# Side-chain swaps in a nanobody against a single-stranded DNA-binding protein

The target is a single-stranded DNA-binding protein from the Terrabacteria group.

Target sequence: MLNQFVIVGRLVRDPELHETDNGKKVTNITVAVPRSYKNANGEYETDFIRCTLWAGVAQNTTEYCKKGDLLGVKGRVQTRNVEKDDKPTSVIEMVAEKITFLSNKKAEAD

Starting nanobody, numbered sequentially along the chain: DVQLQESGGGLVQAGGSLRLSCAASGSISDIALTGWWRQAPGKEREFVARIDFLGKPKLADSVKGRFTISIDSAENTLALQMNRLKPEDTAVYYCFAFDYVDYWGQGTQVTVSS

Backbone model:
Amino acid sequence: MLNQFVIVGRLVRDPELHETDNGKKVTNITVAVPRSYKNANGEYETDFIRCTLWAGVAQNTTEYCKKGDLLGVKGRVQTRNVEKDDKPTSVIEMVAEKITFLSNKKAEAD
Amino acid sequence: DVQLQESGGGLVQAGGSLRLSCAASGSISDIALTGWWRQAPGKEREFVARIDFLGKPKLADSVKGRFTISIDSAENTLALQMNRLKPEDTAVYYCFAFDYVDYWGQGTQVTVSS
Repeated sequence: MLNQFVIVGRLVRDPELHETDNGKKVTNITVAVPRSYKNANGEYETDFIRCTLWAGVAQNTTEYCKKGDLLGVKGRVQTRNVEKDDKPTSVIEMVAEKITFLSNKKAEAD
Repeated sequence: DVQLQESGGGLVQAGGSLRLSCAASGSISDIALTGWWRQAPGKEREFVARIDFLGKPKLADSVKGRFTISIDSAENTLALQMNRLKPEDTAVYYCFAFDYVDYWGQGTQVTVSS
């Protein structure tokens, strides 16, 4: 029952809404999340985290969010089997269940 | 998938300049992170420079002040301007792009002679 992730970061590109073979709305986003600690060189690194959005979350995010927006993302982590040419591979999927808009869409990051 | 192709490598004398270009199959400005790594013979690949989707650059200390990284959105190319080249800069230079997976170019040879 304990399966949640929460991240805050900037949207890397404008989301694009797609449709699966089953007719479901989907979009994938990448969120740039700065680390809160310095590496060995005294610098803060950034994680680029891909999230999958479904249905109404996908539609709303695609409609209202643009590259560079600061977002809060809450969701669940799950596995999915994908097939490479000759064998299945298990991958981690971050499924966003709620998107919270945190900054104006015209703010430029520095 | 992003396909990357480097150009502009070659032979140059120490103190000279070269400009590397990297063409991408997709929009470079929409990629989370793009940049350059290099690998000298017998050494591990090392970071040279990167630029993020917001246009913020970072250069390795060994090239800071001599190299400049930029994106030309109109030409959809990533550029590395290399000035005051040293023999130590001799390497194969790889363009890279990162979003959620890594994409690498095939590399271009830069040779700096004394």

All structures and binding outcomes here are computed predictions, not measurements.

## The CDR1 and CDR2 face

Carrying Ser29 to Gln and Phe53 to Ile, the nanobody is predicted to bind far worse than the parent sequence, the best design so far. In the parent, Ser29 in CDR1 and Phe53 in CDR2 both make backbone hydrogen bonds to target Lys67, and the Phe53 ring rests against target Val12, Ala32, Phe48 and Lys67. The mutant has no reliable docked position. Losing the ring is a plausible cause, but the two swaps are not separated here.

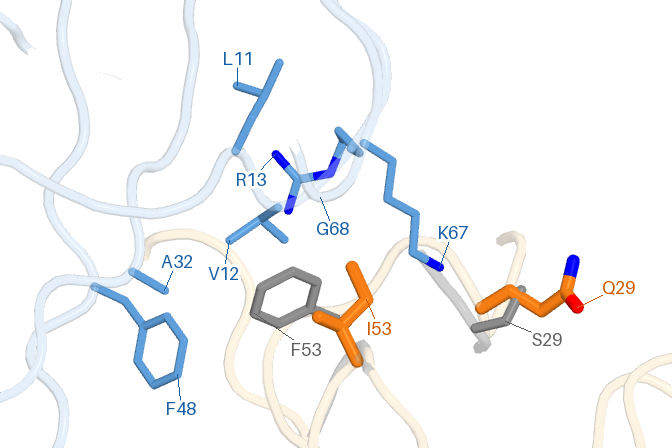
Ser29 to Gln and Phe53 to Ile, overlaid on the parent's pose near target Val12, Phe48 and Lys67, with old side chains gray, new ones orange and target residues blue. The close-ups each come from a single predicted structure, whose polar contacts are dashed; only those that persist from model to model count as bonds in the text.

Leu33 to Val gets a predicted call of no difference. Both side chains lie against target Phe48, so a smaller hydrophobic group seems sufficient to maintain this CDR1 contact. The parent keeps Leu33.

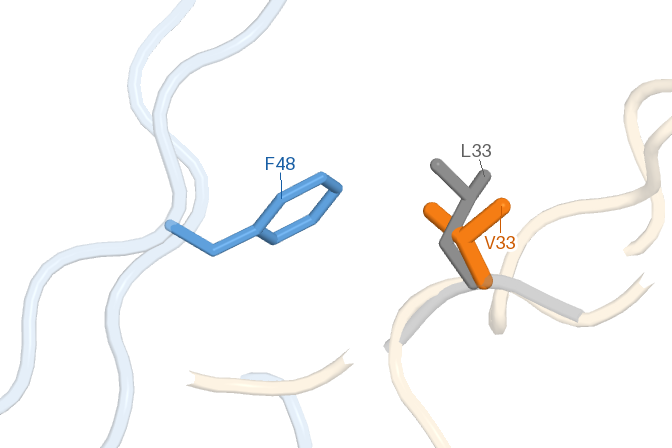
Leu33 to Val beside target Phe48.

The mutant with Phe53 to Tyr is classed as affinity-neutral in the prediction. Tyrosine still covers target Val12, Ala32 and Phe48, although its packing and backbone hydrogen bond with Lys67 are gone. That suggests the ring's fit against the hydrophobic patch matters more than its link to the lysine. Phe53 stays.

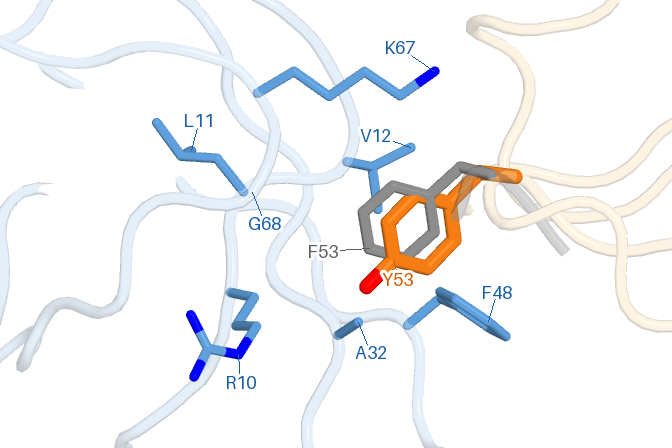
Phe53 to Tyr among target Val12, Ala32, Phe48 and Lys67.

With Ala32 to Pro and Lys58 to Arg, the nanobody is predicted to bind better. Proline touches target Val12 and Phe48 as alanine does, and may stiffen CDR1. In CDR2, Arg58 preserves the lysine's salt bridge to target Glu43 and also reaches Glu45, which suits its broader charged group. Meanwhile, binder Phe53 stops leaning on target Lys67, and binder Asp99 loses a hydrogen bond to target Thr30. Either swap could supply the gain, and both enter the parent sequence.

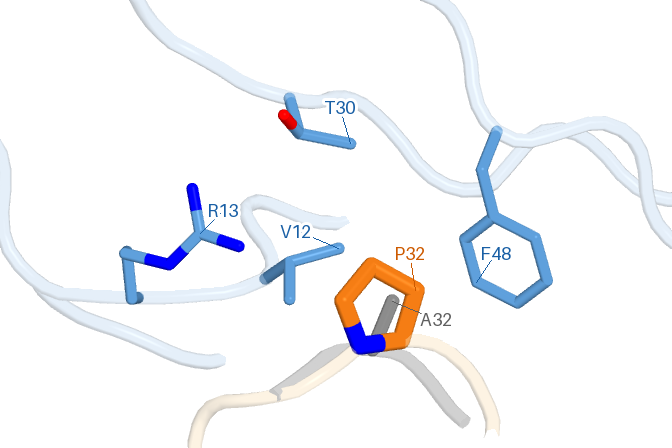
Ala32 to Pro near target Val12, Arg13 and Phe48.

For Phe53 to Ile alone, the predicted call is far worse. The ring's contacts with target Val12, Ala32 and Phe48 give way to a complex that cannot be modelled with confidence. Since tyrosine is tolerated, the patch probably needs a broad, flat ring that branched isoleucine cannot imitate. This swap could also account for the first mutant's result.

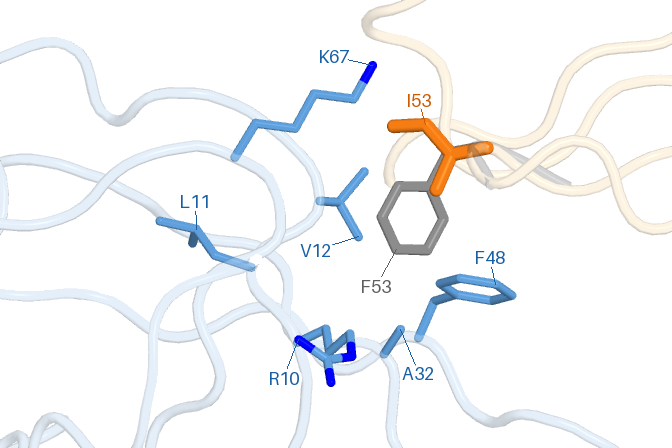
Phe53 to Ile, overlaid on the parent's pose by target Val12, Ala32 and Phe48.

## Charged contacts and the residues around them

A mutant combining Asp30 to Tyr, Arg50 to Asp, Arg58 to Asp and Asp99 to Met is classed as strongly affinity-reducing in the prediction. In the parent, Asp30 pairs with target Lys67, Asp99 in CDR3 with target Arg13, binder Arg50 with target Glu45, and Arg58 with target Glu43 and Glu45. The swaps neutralize the binder's acids and put negative charges opposite the target's glutamates, and no dependable pose emerges. Lost charge complementarity is the likely reason, though no single swap can be blamed.

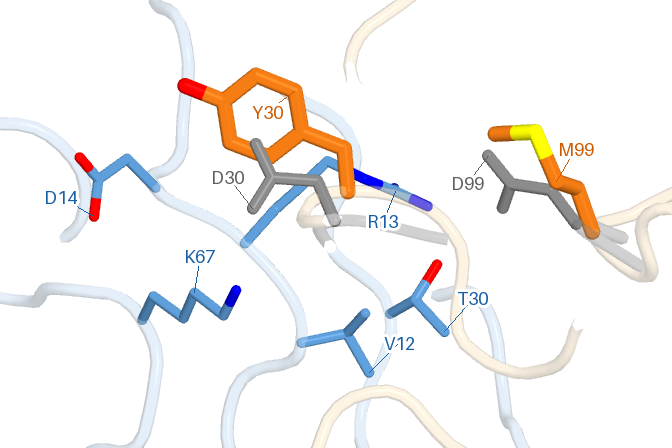
Asp30 to Tyr and Asp99 to Met, overlaid on the parent's pose near target Arg13, Thr30 and Lys67.

Carrying Pro32 to Met, the nanobody is expected to bind worse. Proline sits against target Val12 and Phe48, whereas the methionine mutant's placement is uncertain. Alanine also fits here, so the long side chain probably needs more room than this spot offers.

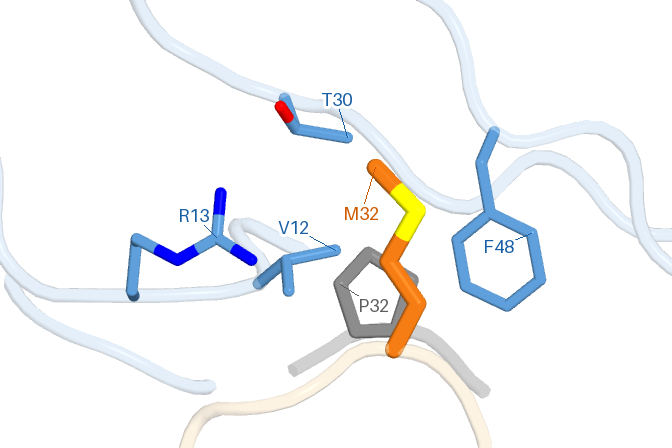
Pro32 to Met near target Val12, Arg13 and Phe48.

Tyr100 to Phe draws a predicted call of no difference. Either ring lies along target Arg50, so the hydroxyl at this CDR3 position appears dispensable. Binder Arg58 picks up some packing against target Glu43 without an evident benefit, and the parent is retained.

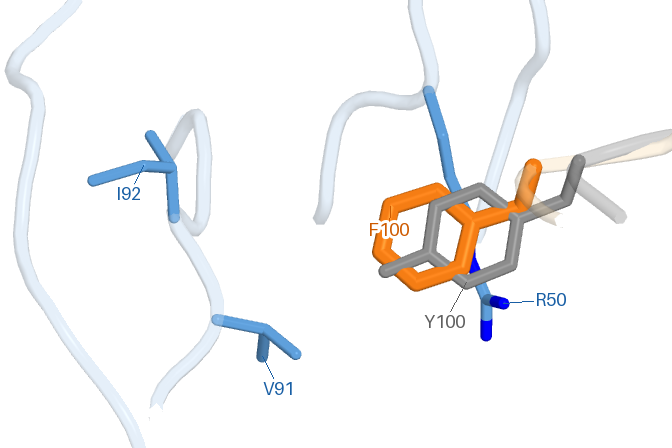
Tyr100 to Phe near target Arg50, Val91 and Ile92.

The Pro32 to Ile mutant is classed as strongly affinity-reducing by the modelling. Proline's fit against target Val12 and Phe48 is replaced by no convincing binding arrangement. Isoleucine is hydrophobic enough for these neighbours, but like methionine it is probably too bulky.

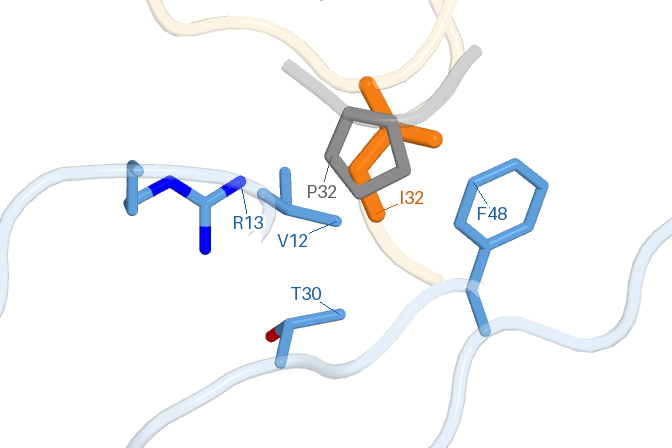
Pro32 to Ile near target Val12, Arg13 and Phe48.

With Tyr100 to Glu, the nanobody's predicted binding improves. Where the ring only rests against target Arg50, glutamate forms a salt bridge with it. This arginine seems better served by an opposite charge than by either aromatic side chain. Glu100 joins the parent sequence.

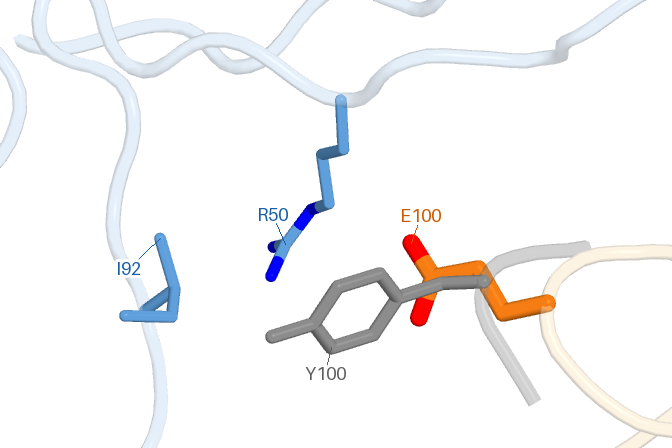
Tyr100 to Glu beside target Arg50 and Ile92.

## Around target Phe48 and the edge of CDR2

For Ile31 to Phe, Leu33 to Tyr, Thr34 to Ser and Phe98 to Tyr together, the predicted call is better. Binder positions 31 and 34 have no persistent target contact before or after. Tyr33 takes over leucine's contact with target Phe48, now ring against ring, while Tyr98 only grazes Phe48, which Phe98 contacts more fully. Aromatic packing or a change in loop shape could be responsible, but no swap is isolated. All four are carried forward.

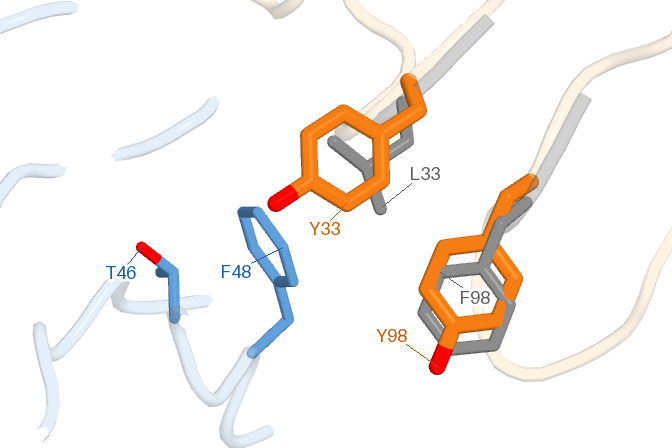
Leu33 to Tyr and Phe98 to Tyr near target Thr46 and Phe48.

The Gly55 to Asp mutant is classed as affinity-neutral in the prediction. Neither residue at this CDR2 position holds a contact with the target, so the new charge has no partner there. Neighbouring binder Leu54 comes to touch target Lys105, to no apparent advantage. Gly55 stays.

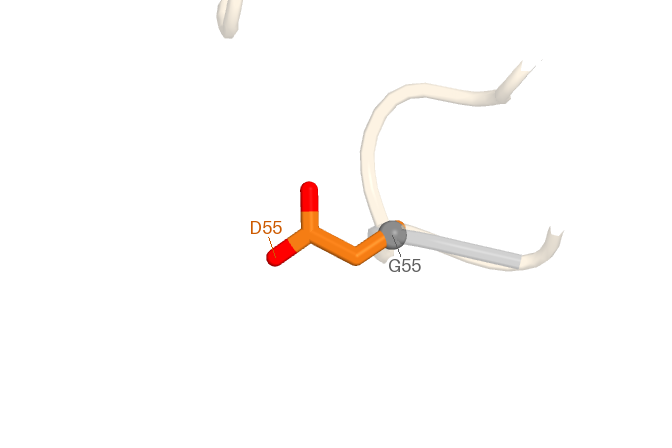
Gly55 to Asp, with no target residue close enough to draw.

## The salt bridges and their neighbours

Carrying Phe53 to Tyr and Asp99 to Gly, the nanobody is predicted to bind far worse. In this parent, Phe53 touches target Arg10, Val12, Ala32, Phe48 and Lys67, and Asp99 forms a salt bridge with target Arg13. The mutant cannot be placed reliably. Tyr53 is neutral in an earlier background, so suspicion falls on Gly99, which removes the charge and may loosen CDR3. It is not tested alone, however.

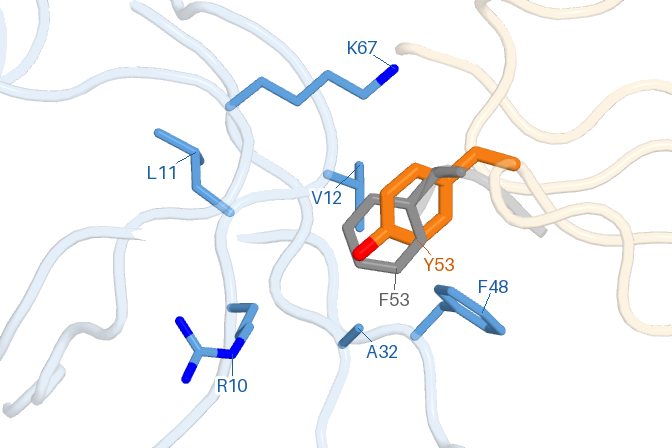
Phe53 to Tyr near target Arg10, Val12, Ala32, Phe48 and Lys67.

Ser29 to Asn with Glu100 to Asn gets a predicted call of worse. Asn29 keeps the hydrogen bond to target Lys67, which makes sense for a bond made through the backbone. Asn100, shorter than glutamate and uncharged, loses the salt bridge to target Arg50 and finds no other lasting contact. That loss is the likelier cause and agrees with the earlier gain from Glu100.

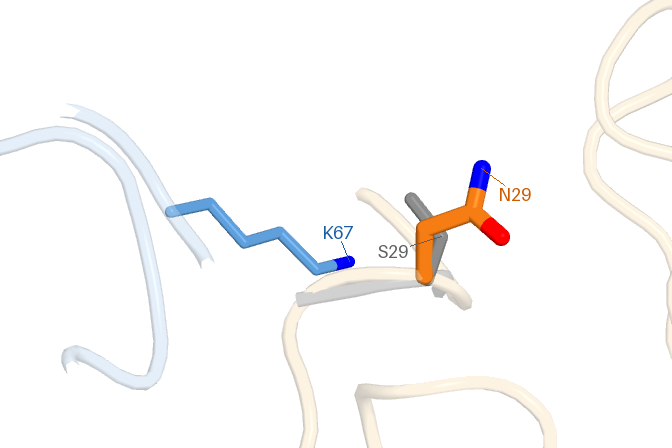
Ser29 to Asn beside target Lys67.

The mutant with Tyr33 to Phe and Arg58 to Met is classed as affinity-reducing in the prediction. Phe33 still lies against target Phe48, but Met58 only brushes target Glu43, where arginine makes a salt bridge. The missing positive charge is the simpler explanation, although the lost hydroxyl at position 33 may contribute.

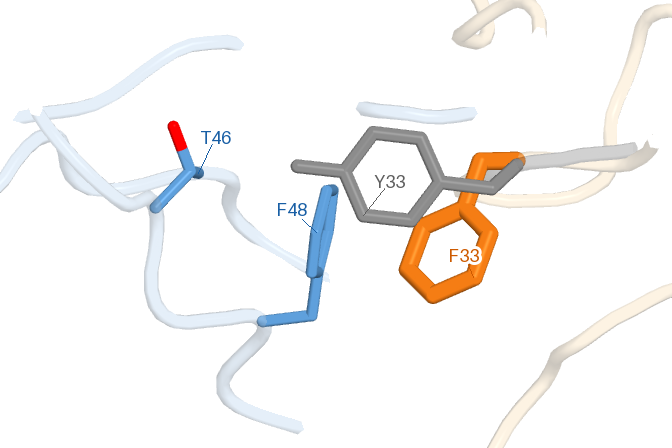
Tyr33 to Phe near target Thr46 and Phe48.

With Asp30 to Trp, the nanobody is expected to bind far worse. Tryptophan preserves both the backbone hydrogen bond and the packing with target Arg13, but cannot form aspartate's salt bridge to target Lys67. This single swap points to the value of an acid between these basic residues, though the indole's bulk may also hurt.

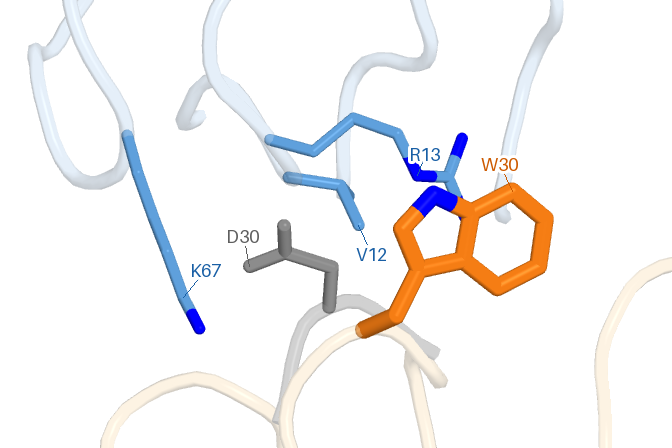
Asp30 to Trp near target Val12, Arg13 and Lys67.

## Positions within CDR1 and CDR3

For Pro32 to Leu, the predicted call is far worse. Proline nestles against target Val12 and Phe48, while leucine leaves the complex without a trustworthy pose. Methionine, isoleucine and leucine all do poorly here despite their different shapes, which supports a size limit. Losing proline's backbone constraint may add to the cost.

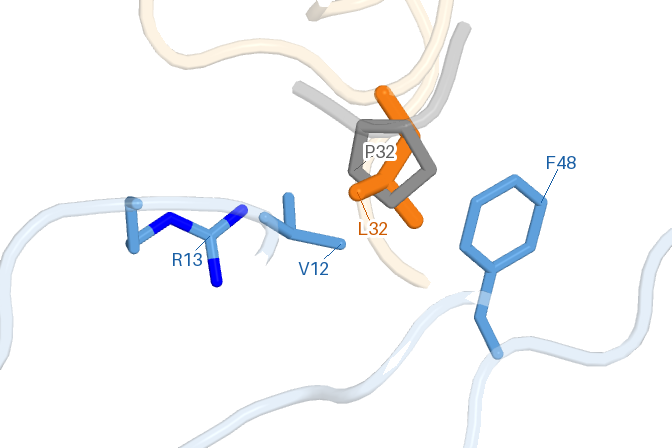
Pro32 to Leu near target Val12, Arg13 and Phe48.

The Asp102 to Asn mutant is classed as affinity-enhancing in the prediction. This CDR3 swap removes a negative charge with little change in size, but neither residue steadily touches the target, so the contacts do not explain the gain. Asn102 enters the parent sequence.

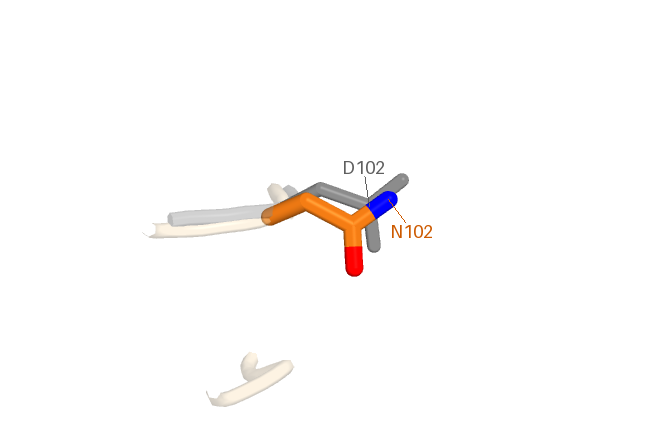
Asp102 to Asn, with no target residue close enough to draw.

## What the target wants from a binder

The best design overall is that last mutant, predicted to bind far better than the start and with a confidently modelled interface. It carries Phe31, Pro32, Tyr33, Ser34, Arg58, Tyr98, Glu100 and Asn102.

Final nanobody: DVQLQESGGGLVQAGGSLRLSCAASGSISDFPYSGWWRQAPGKEREFVARIDFLGKPRLADSVKGRFTISIDSAENTLALQMNRLKPEDTAVYYCFAYDEVNYWGQGTQVTVSS

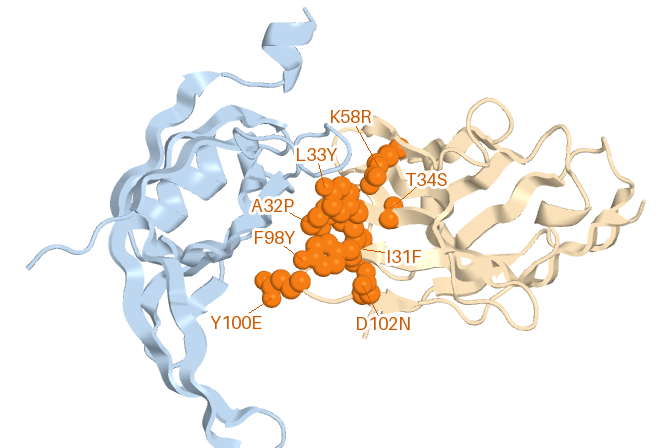
The final complex, with the target pale blue, the binder pale orange and side chains that differ from the start as orange spheres.

The predictions favor close coverage of the hydrophobic patch formed by target Val12, Ala32 and Phe48. That calls for an aromatic ring at binder position 53 and a compact residue at 32, with proline in the best design. Position 33 is more permissive, contacting Phe48 as leucine, valine, phenylalanine or tyrosine.

Around the patch, the predictions favor matched charges: binder Asp30 for target Lys67, Asp99 for target Arg13, Glu100 for target Arg50, and Arg58 for target Glu43. Single swaps support positions 30 and 100, while the case for 58 and 99 rests on combined mutants. Binder Ser29 adds a backbone hydrogen bond to target Lys67, and Asn102 is favored without any direct contact.

The swaps to avoid, on these predictions, are isoleucine at binder position 53, larger hydrophobic side chains at 32, and neutral or oppositely charged replacements for the residues that make those salt bridges.